Substitutions in a minibinder against a UPF0033 domain-containing protein

The target is a UPF0033 domain-containing protein.

Target sequence: MKFVHGVKADITADIVYMMCPMHLLKLDEMVRSLENGQVLEILTDYDGALEDIPQWCVRTGNEFVGMDEDEDYYKFYVRKAGNVQ

Starting binder: SNAVEALMFSEANAAYAVAQFYKYIGKLIAAKRSGKDKEKEAEYIRFLRKILEELRQAAEYSGDPSVYEERLRIFEEALALQ

This is the structural model for those sequences.
């Protein structure tokens, strides 16, 4: 797991109320609204996200930038790739 | 279609959202009592509002909506009081 600090995000997904698979469906929707190179910040305390979000990045061709932590939840940072092949 | 699957996932997610409401309303109350972290107060309020939206959606698809309606009323009142 890559840890990062001070990443500036373009959009934040506040999904502390979502678990599998609704969290990934929401992320698909939000990434669709981004332009290539933009960063999505994901706020979730669902422990399954530790595995699901990196795997989701591999499946969708988006870059997993890394994660940071808060006392209450995880912060994940994902950059939209220009081409999902 | 995927409508039945969406309803099933929404109900499971609703149970999780109920637990998350209890978690974050407790954190909001504590943060307001301390008064030292307005940024966290705003964050917890934002989370709680999104949780209520999810629960309202779940109530529309519930097999027993009266249970969700009463819970929503209680949760909405709790948030309004802080």
């Amino acid at each position: 797991m890559k840890f990062v600090h001070g990443v500036k995000a373009d959009i934040t997904a506040d999904i502390v109320y979502m678990m599998c698979p609704m969290h990934l469906l929401k992320l698909d929707e939000m990434v669709r609204s981004l332009e290539n190179g933009q960063v999505l910040e994901i706020l979730t305390d669902y422990d399954g996200a530790l595995e699901d979000i990196p795997q989701w990045c591999v499946r969708t061709g988006n870059e997993f930038v890394g994660m940071d932590e808060d006392e209450d939840y995880y912060k994940f940072y994902v950059r939209k790739a220009g081409n999902v092949q | 279609s995927n409508a039945v699957e969406a309803l099933m996932f929404s109900e499971a997610n609703a149970a999780y959202a109920v637990a998350q409401f209890y978690k974050y309303i407790g954190k909001l109350i504590a943060a307001k009592r301390s008064g030292k972290d307005k940024e966290k107060e705003a964050e917890y309020i934002r989370f709680l509002r999104k949780i209520l939206e999810e629960l309202r959606q779940a109530a529309e698809y519930s097999g027993d909506p009266s249970v969700y309606e009463e819970r929503l009323r209680i949760f909405e009142e709790a948030l309004a009081l802080q």

Every structure and every effect on binding described here comes from computation, not from experiment.

1. The first variant is Y16R+K50F. Binder Y16, on helix 2, lies against target loop residues Y17, M18 and M19, while K50, on helix 3, rests on target D14 and Y17. Predicted binding is far worse than that of the starting design, which is kept. The variant cannot be placed reliably on the target, so there are no new contacts to read. Losing an aromatic ring from that largely nonpolar loop is a plausible cause, though K50F may contribute.

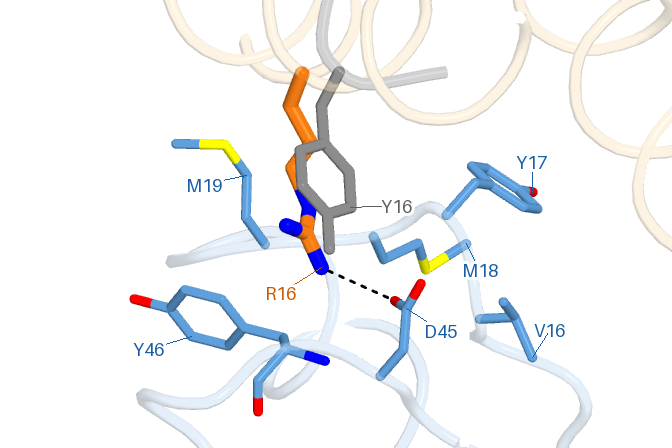
Y16R near target Y17, M18 and M19, with the old side chain gray, the new one orange and target residues blue. In every panel, a dashed line is a polar contact in that particular model; the text goes by what most predictions agree on, which may be fewer bonds.

2. Y24K+I51Y replaces a helix 2 tyrosine that contacts target V16 and hydrogen-bonds to D45, and a helix 3 isoleucine that meets target Y17. The variant's predicted affinity sinks far below that of the starting design, and it is dropped. No dependable binding arrangement emerges. Lysine may cover target V16 less well than a ring does, or tyrosine may be too bulky at binder position 51.

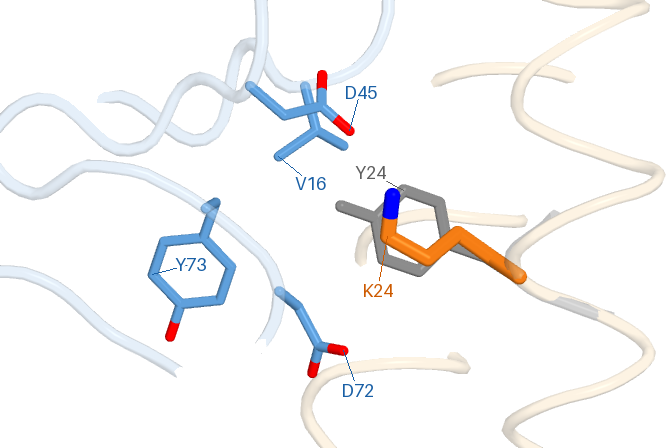
Y24K, laid onto the earlier design's pose, with target V16, D45, D72 and Y73.

3. Y16V+K23H changes the binder's ring on target Y17, M18 and M19, along with a helix 2 lysine that forms a salt bridge with target D45. Modeling suggests a large loss of affinity, so the starting design stays. The bound position is again uncertain. Valine probably cannot span the loop, and histidine, shorter and mostly neutral, is a poor stand-in for lysine beside an aspartate.

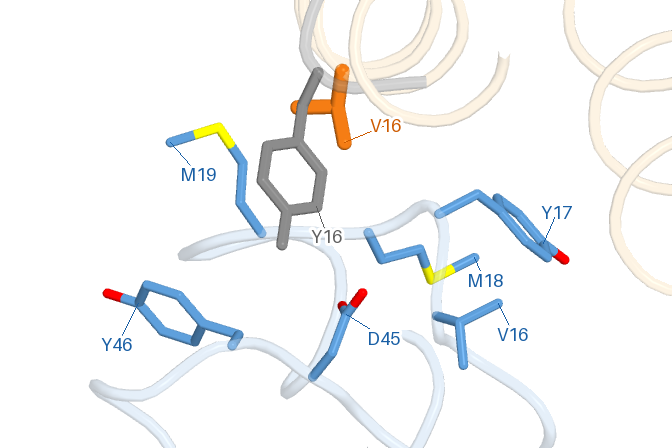
Y16V beside target Y17, M18, M19 and D45.

4. In Y22D+Y24W+E54F, binder Y22 has no lasting contact with the target, Y24 engages target V16 and D45, and E54, on helix 3, leans on target Y17. The modeled interface is plausibly more stable, and this becomes the best design so far. W24 gives up the hydrogen bond but spreads across target V16, D45 and D72. F54 sits on target Y17, and D22 stays out of contact. Binder L7 and M8 now reach target M22, while binder F9 leaves target P21 and binder N13 loses its hold on target M18 and M19. Broader aromatic packing is the likely benefit, but no substitution is tested alone.

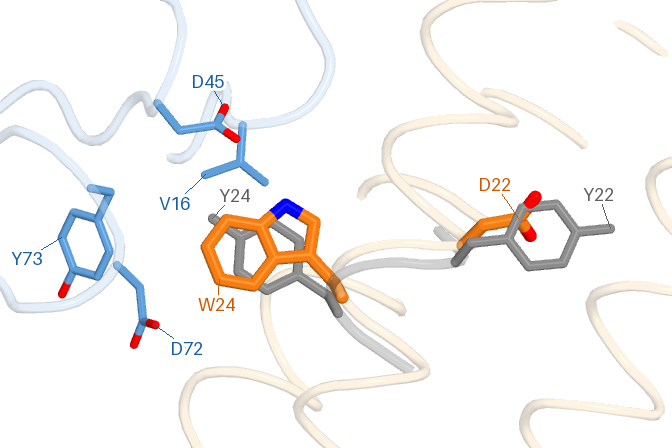
Y24W and Y22D, shown with target V16, D45, D72 and Y73.

5. Q20N+A78V alters a helix 2 glutamine that hydrogen-bonds to the target's V16 backbone and D45 while resting on its Y17. Binder A78, on helix 4, lies outside the interface. Predicted binding is worse than that of the best design so far, and neither substitution is kept. N20 still meets target Y17 but makes neither hydrogen bond, and V78 gains no contact. Asparagine has the same amide on a chain one carbon shorter, so insufficient reach is the likely problem.

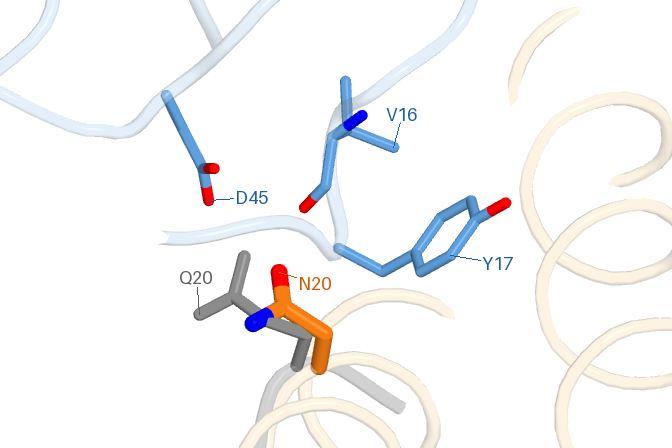
Q20N among target V16, Y17 and D45.

6. R33K+V67F changes binder residues on helices 2 and 4, neither in sustained contact with the target. The variant's computed affinity rises above that of the best design so far, and both substitutions carry forward. The new side chains also stay clear of the target, so the contacts do not explain the gain.

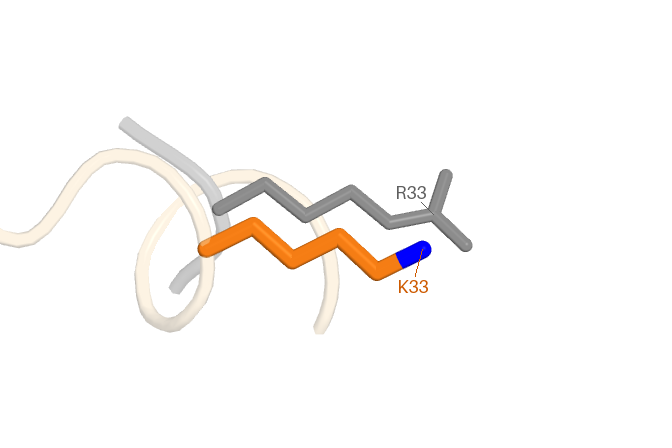
R33K, with no target residue near enough to draw.

7. A14L+W24Y+K33R restores two starting residues and enlarges a helix 2 alanine. Of the three replaced residues, only W24 engages the target, at V16, D45 and D72. Modeling suggests that the binder loses affinity relative to the best design so far, which stands. Y24 recovers its hydrogen bond to target D45 and still covers V16, but no longer reaches D72. Together with variant 4, this hints that tryptophan's wider ring is worth more here than tyrosine's hydroxyl, although both comparisons include other changes.

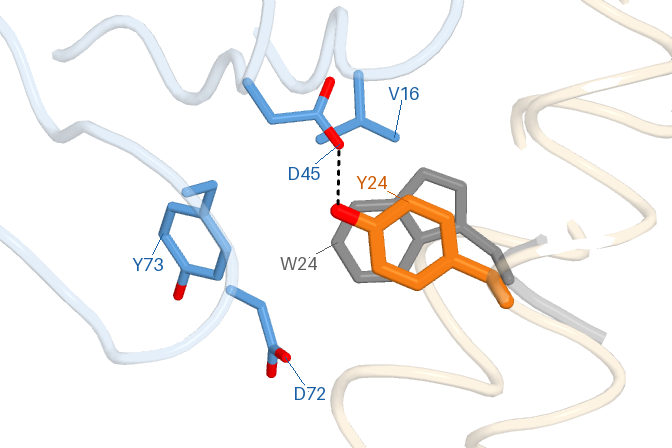
W24Y facing target V16, D45, D72 and Y73.

8. S62G+E69R replaces a loop serine and a helix 4 glutamate, both outside the binder's contact surface. The predicted interface is plausibly more stable, making this the best design so far. Neither new residue holds on to the target. Glycine might ease the turn, and added positive charge might suit an acidic target, but the contacts confirm neither idea.

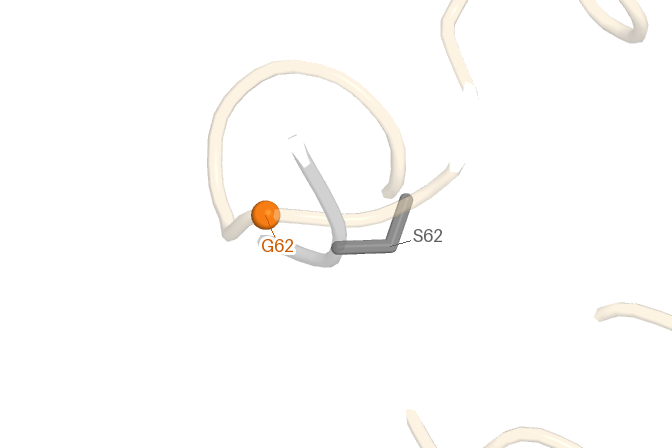
S62G, with no target residue within drawing range.

9. In A12I+I25L+E39A, binder A12 only grazes target M19, while I25 on helix 2 and E39 on helix 3 have no regular partner on the target. Predicted binding is better than that of the best design so far, and all three are kept. I12 still only brushes target M19, and L25 and A39 add no contact. Binder R46 stops packing against target D14 but keeps its salt bridge. Removing a negative charge could help, though nothing at the interface accounts for the gain.

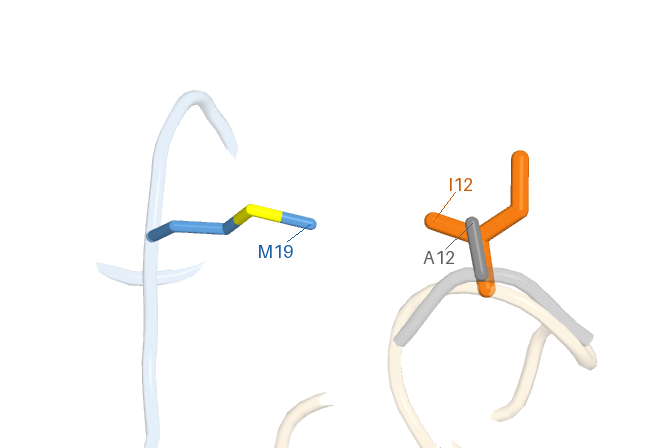
A12I next to target M19.

10. L7E+K40D+Y44F involves a helix 1 leucine that skims target P21 and L25, and two helix 3 residues. K40 forms salt bridges with target D70 and D72 and lies against E71, while Y44 rests on target D72 and hydrogen-bonds to it. The variant's expected affinity falls far below that of the best design so far, and it is discarded. E7 remains peripheral, D40 disengages, and F44, lacking the hydroxyl, hardly reaches target D72. The likely cost is that this acidic patch loses both a positive partner and a hydrogen-bond donor.

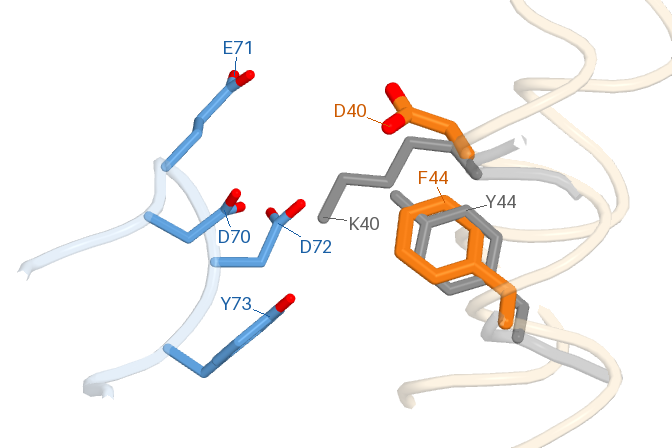
K40D and Y44F opposite target D70, E71, D72 and Y73.

11. Q20N+F47R shortens the glutamine that links target V16 and D45, and replaces a helix 3 phenylalanine seated on target D14, V16, L43 and Y73. Modeling suggests a large drop in affinity, leaving the best design so far unchanged. No trustworthy complex is predicted. A charge probably fits poorly on the mostly hydrophobic patch that F47 covers, but Q20N, also present in variant 5, may share the blame.

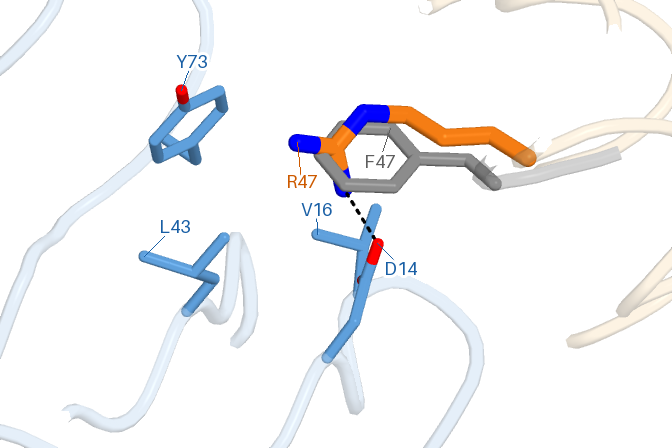
F47R with target D14, V16, L43 and Y73.

12. K50E+I51Q changes neighbors on helix 3. K50 now forms a salt bridge with target D14, and I51 lies against target Y17. The modeled interface is plausibly far less stable than that of the best design so far, so neither is adopted. E50 puts a negative charge close to target D14, while Q51 keeps the contact with Y17. Attraction turned to repulsion is a likely cause, perhaps compounded by a more polar side chain against the target's ring.

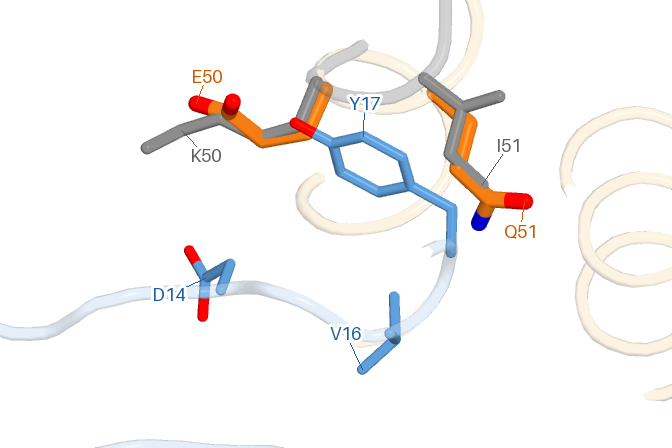
K50E and I51Q alongside target D14, V16 and Y17.

13. In A17W+R46E+F47R, binder A17 touches target Y17, R46 pairs with target D14, and F47 covers target D14, V16, L43 and Y73. Predicted binding is far worse than that of the best design so far, which is retained. W17 adds a hydrogen bond to the backbone of target Y17. R47 forms a salt bridge with target D14 and hydrogen bonds with Y17 and Y73, but leaves L43, and E46 loses contact. Binder N13, Y16 and Q20 each lose some packing. The new polar bonds apparently do not repay the disturbed packing and the cost of taking arginine out of water.

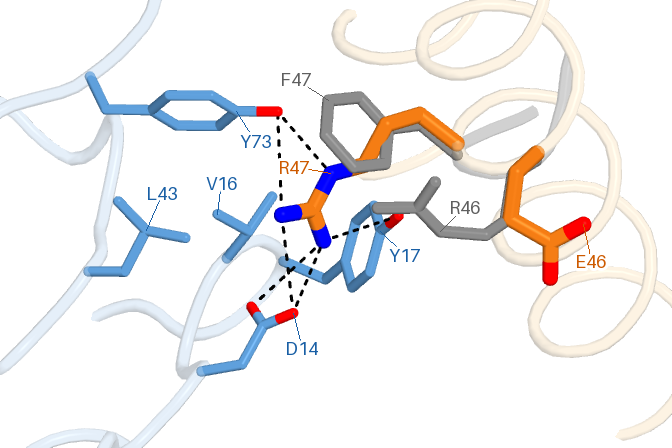
F47R and R46E, with the old binder laid onto the new pose, near target D14, V16, Y17, L43 and Y73.

14. Q20K+W24N+F54Y alters three contact residues. Q20 and W24 both now hydrogen-bond to the backbone of target V16 and contact D45, while F54 spans target Y17 and M22. The variant's predicted affinity sinks far below that of the best design so far, and it is set aside. K20 makes a salt bridge with target D45 but leaves V16 and Y17, N24 has no lasting contact, and Y54 holds only target Y17. A new charge pair seems a poor exchange for the backbone hydrogen bonds and tryptophan's broad surface.

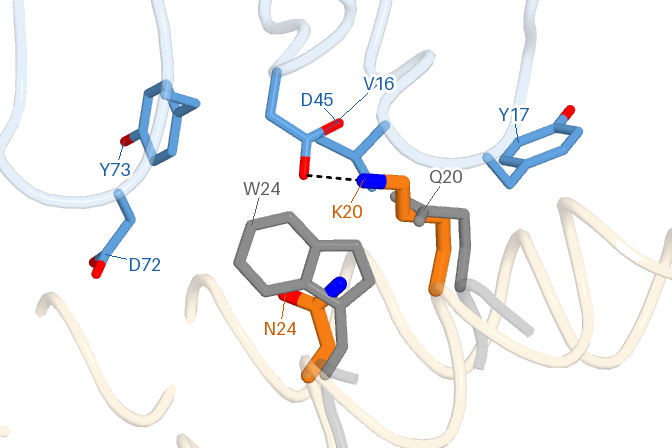
Q20K and W24N with target V16, Y17, D45 and D72.

15. N13V+W24L+P65S replaces a helix 2 asparagine on target M22, the tryptophan across target V16, D45 and D72, and a helix 4 proline outside the interface. Modeling suggests that the binder loses much affinity, and the best design so far stays. V13 keeps its contact and S65 makes none. L24 merely grazes target V16, and binder F54 slips off target M22. Hydrophobicity alone appears insufficient at position 24, since leucine lacks tryptophan's reach and hydrogen-bond donor, though the other substitutions may also matter.

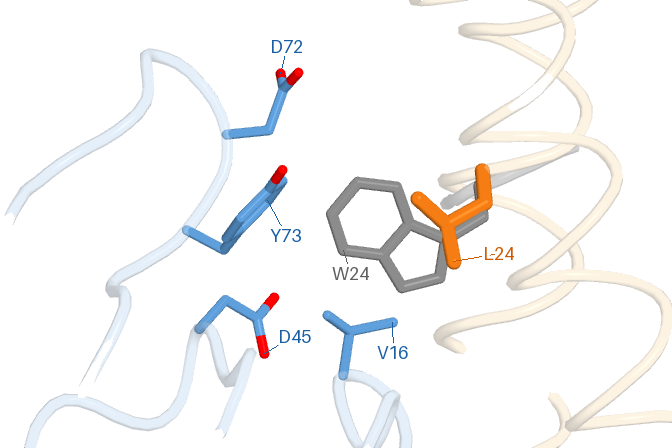
W24L near target V16, D45, D72 and Y73.

16. K40E+E43W changes the lysine paired with target D70 and D72, and a helix 3 glutamate that sits near those same acids while hydrogen-bonding to target Y73. The predicted interface is plausibly far less stable than that of the best design so far, and the variant is not kept. W43 lies on target L43 and Y73 without the hydrogen bond, and E40 faces the like charge of target E71. Binder W24 loses its bond to the target backbone, and A17 and F54 lose packing. As in variant 10, reversing the charge at position 40 is a likely cause, so the effect of W43 alone remains unknown.

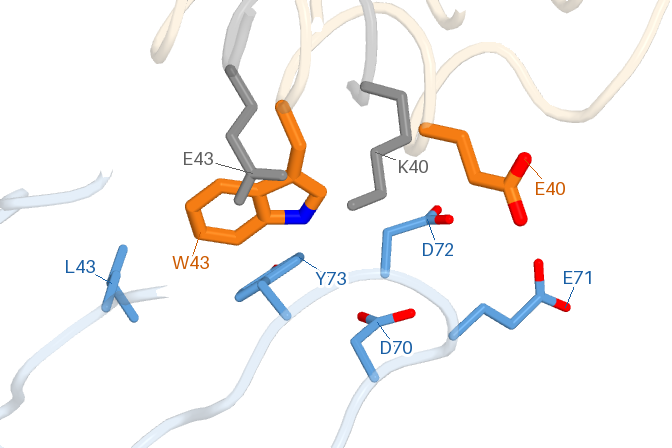
K40E and E43W with target L43, D70, E71, D72 and Y73.

The best design overall is variant 9, which carries A12I+Y22D+Y24W+I25L+R33K+E39A+E54F+S62G+V67F+E69R and is predicted to bind far better than the start.

Final binder: SNAVEALMFSEINAAYAVAQFDKWLGKLIAAKKSGKDKAKEAEYIRFLRKILEFLRQAAEYGGDPSFYRERLRIFEEALALQ

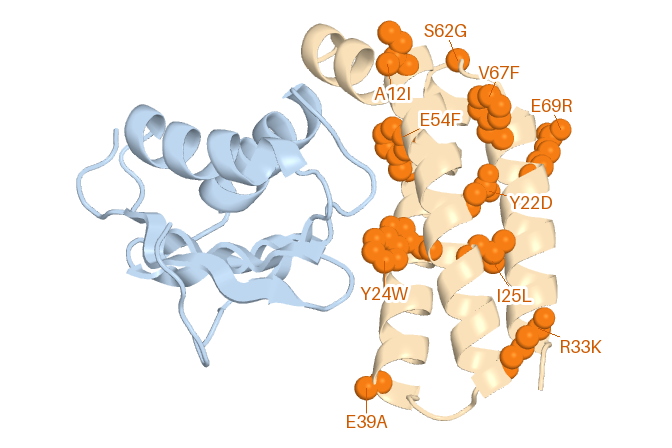
The final complex, with the target pale blue, the binder pale orange and side chains that differ from the start as orange spheres.

The predictions favor a binder whose helices 2 and 3 cover the target's V16 to M19 loop and the nearby L43 and Y73 with large rings. On the binder, that means tryptophan at 24, tyrosine at 16 and phenylalanine at 47 and 54, supported by a nonpolar I51. Glutamine at 20 has the length to hydrogen-bond to both the target's V16 backbone and D45, and tyrosine at 44 supplies a hydroxyl for target D72.

Around this core, the predictions favor positive side chains facing the target's acids: binder K23 at D45, K27 at D72, K40 at D70 and D72, and R46 and K50 at D14. They disfavor variants with acids at binder positions 40, 46 or 50, arginine at 47, a shorter amide at 20, a smaller side chain at 24, or no ring at 16. Because substitutions always come in groups, each preference is an inference. Several predicted gains come from changes outside the contact surface, so those positions are worth varying while the rings, hydrogen bonds and salt bridges stay in place.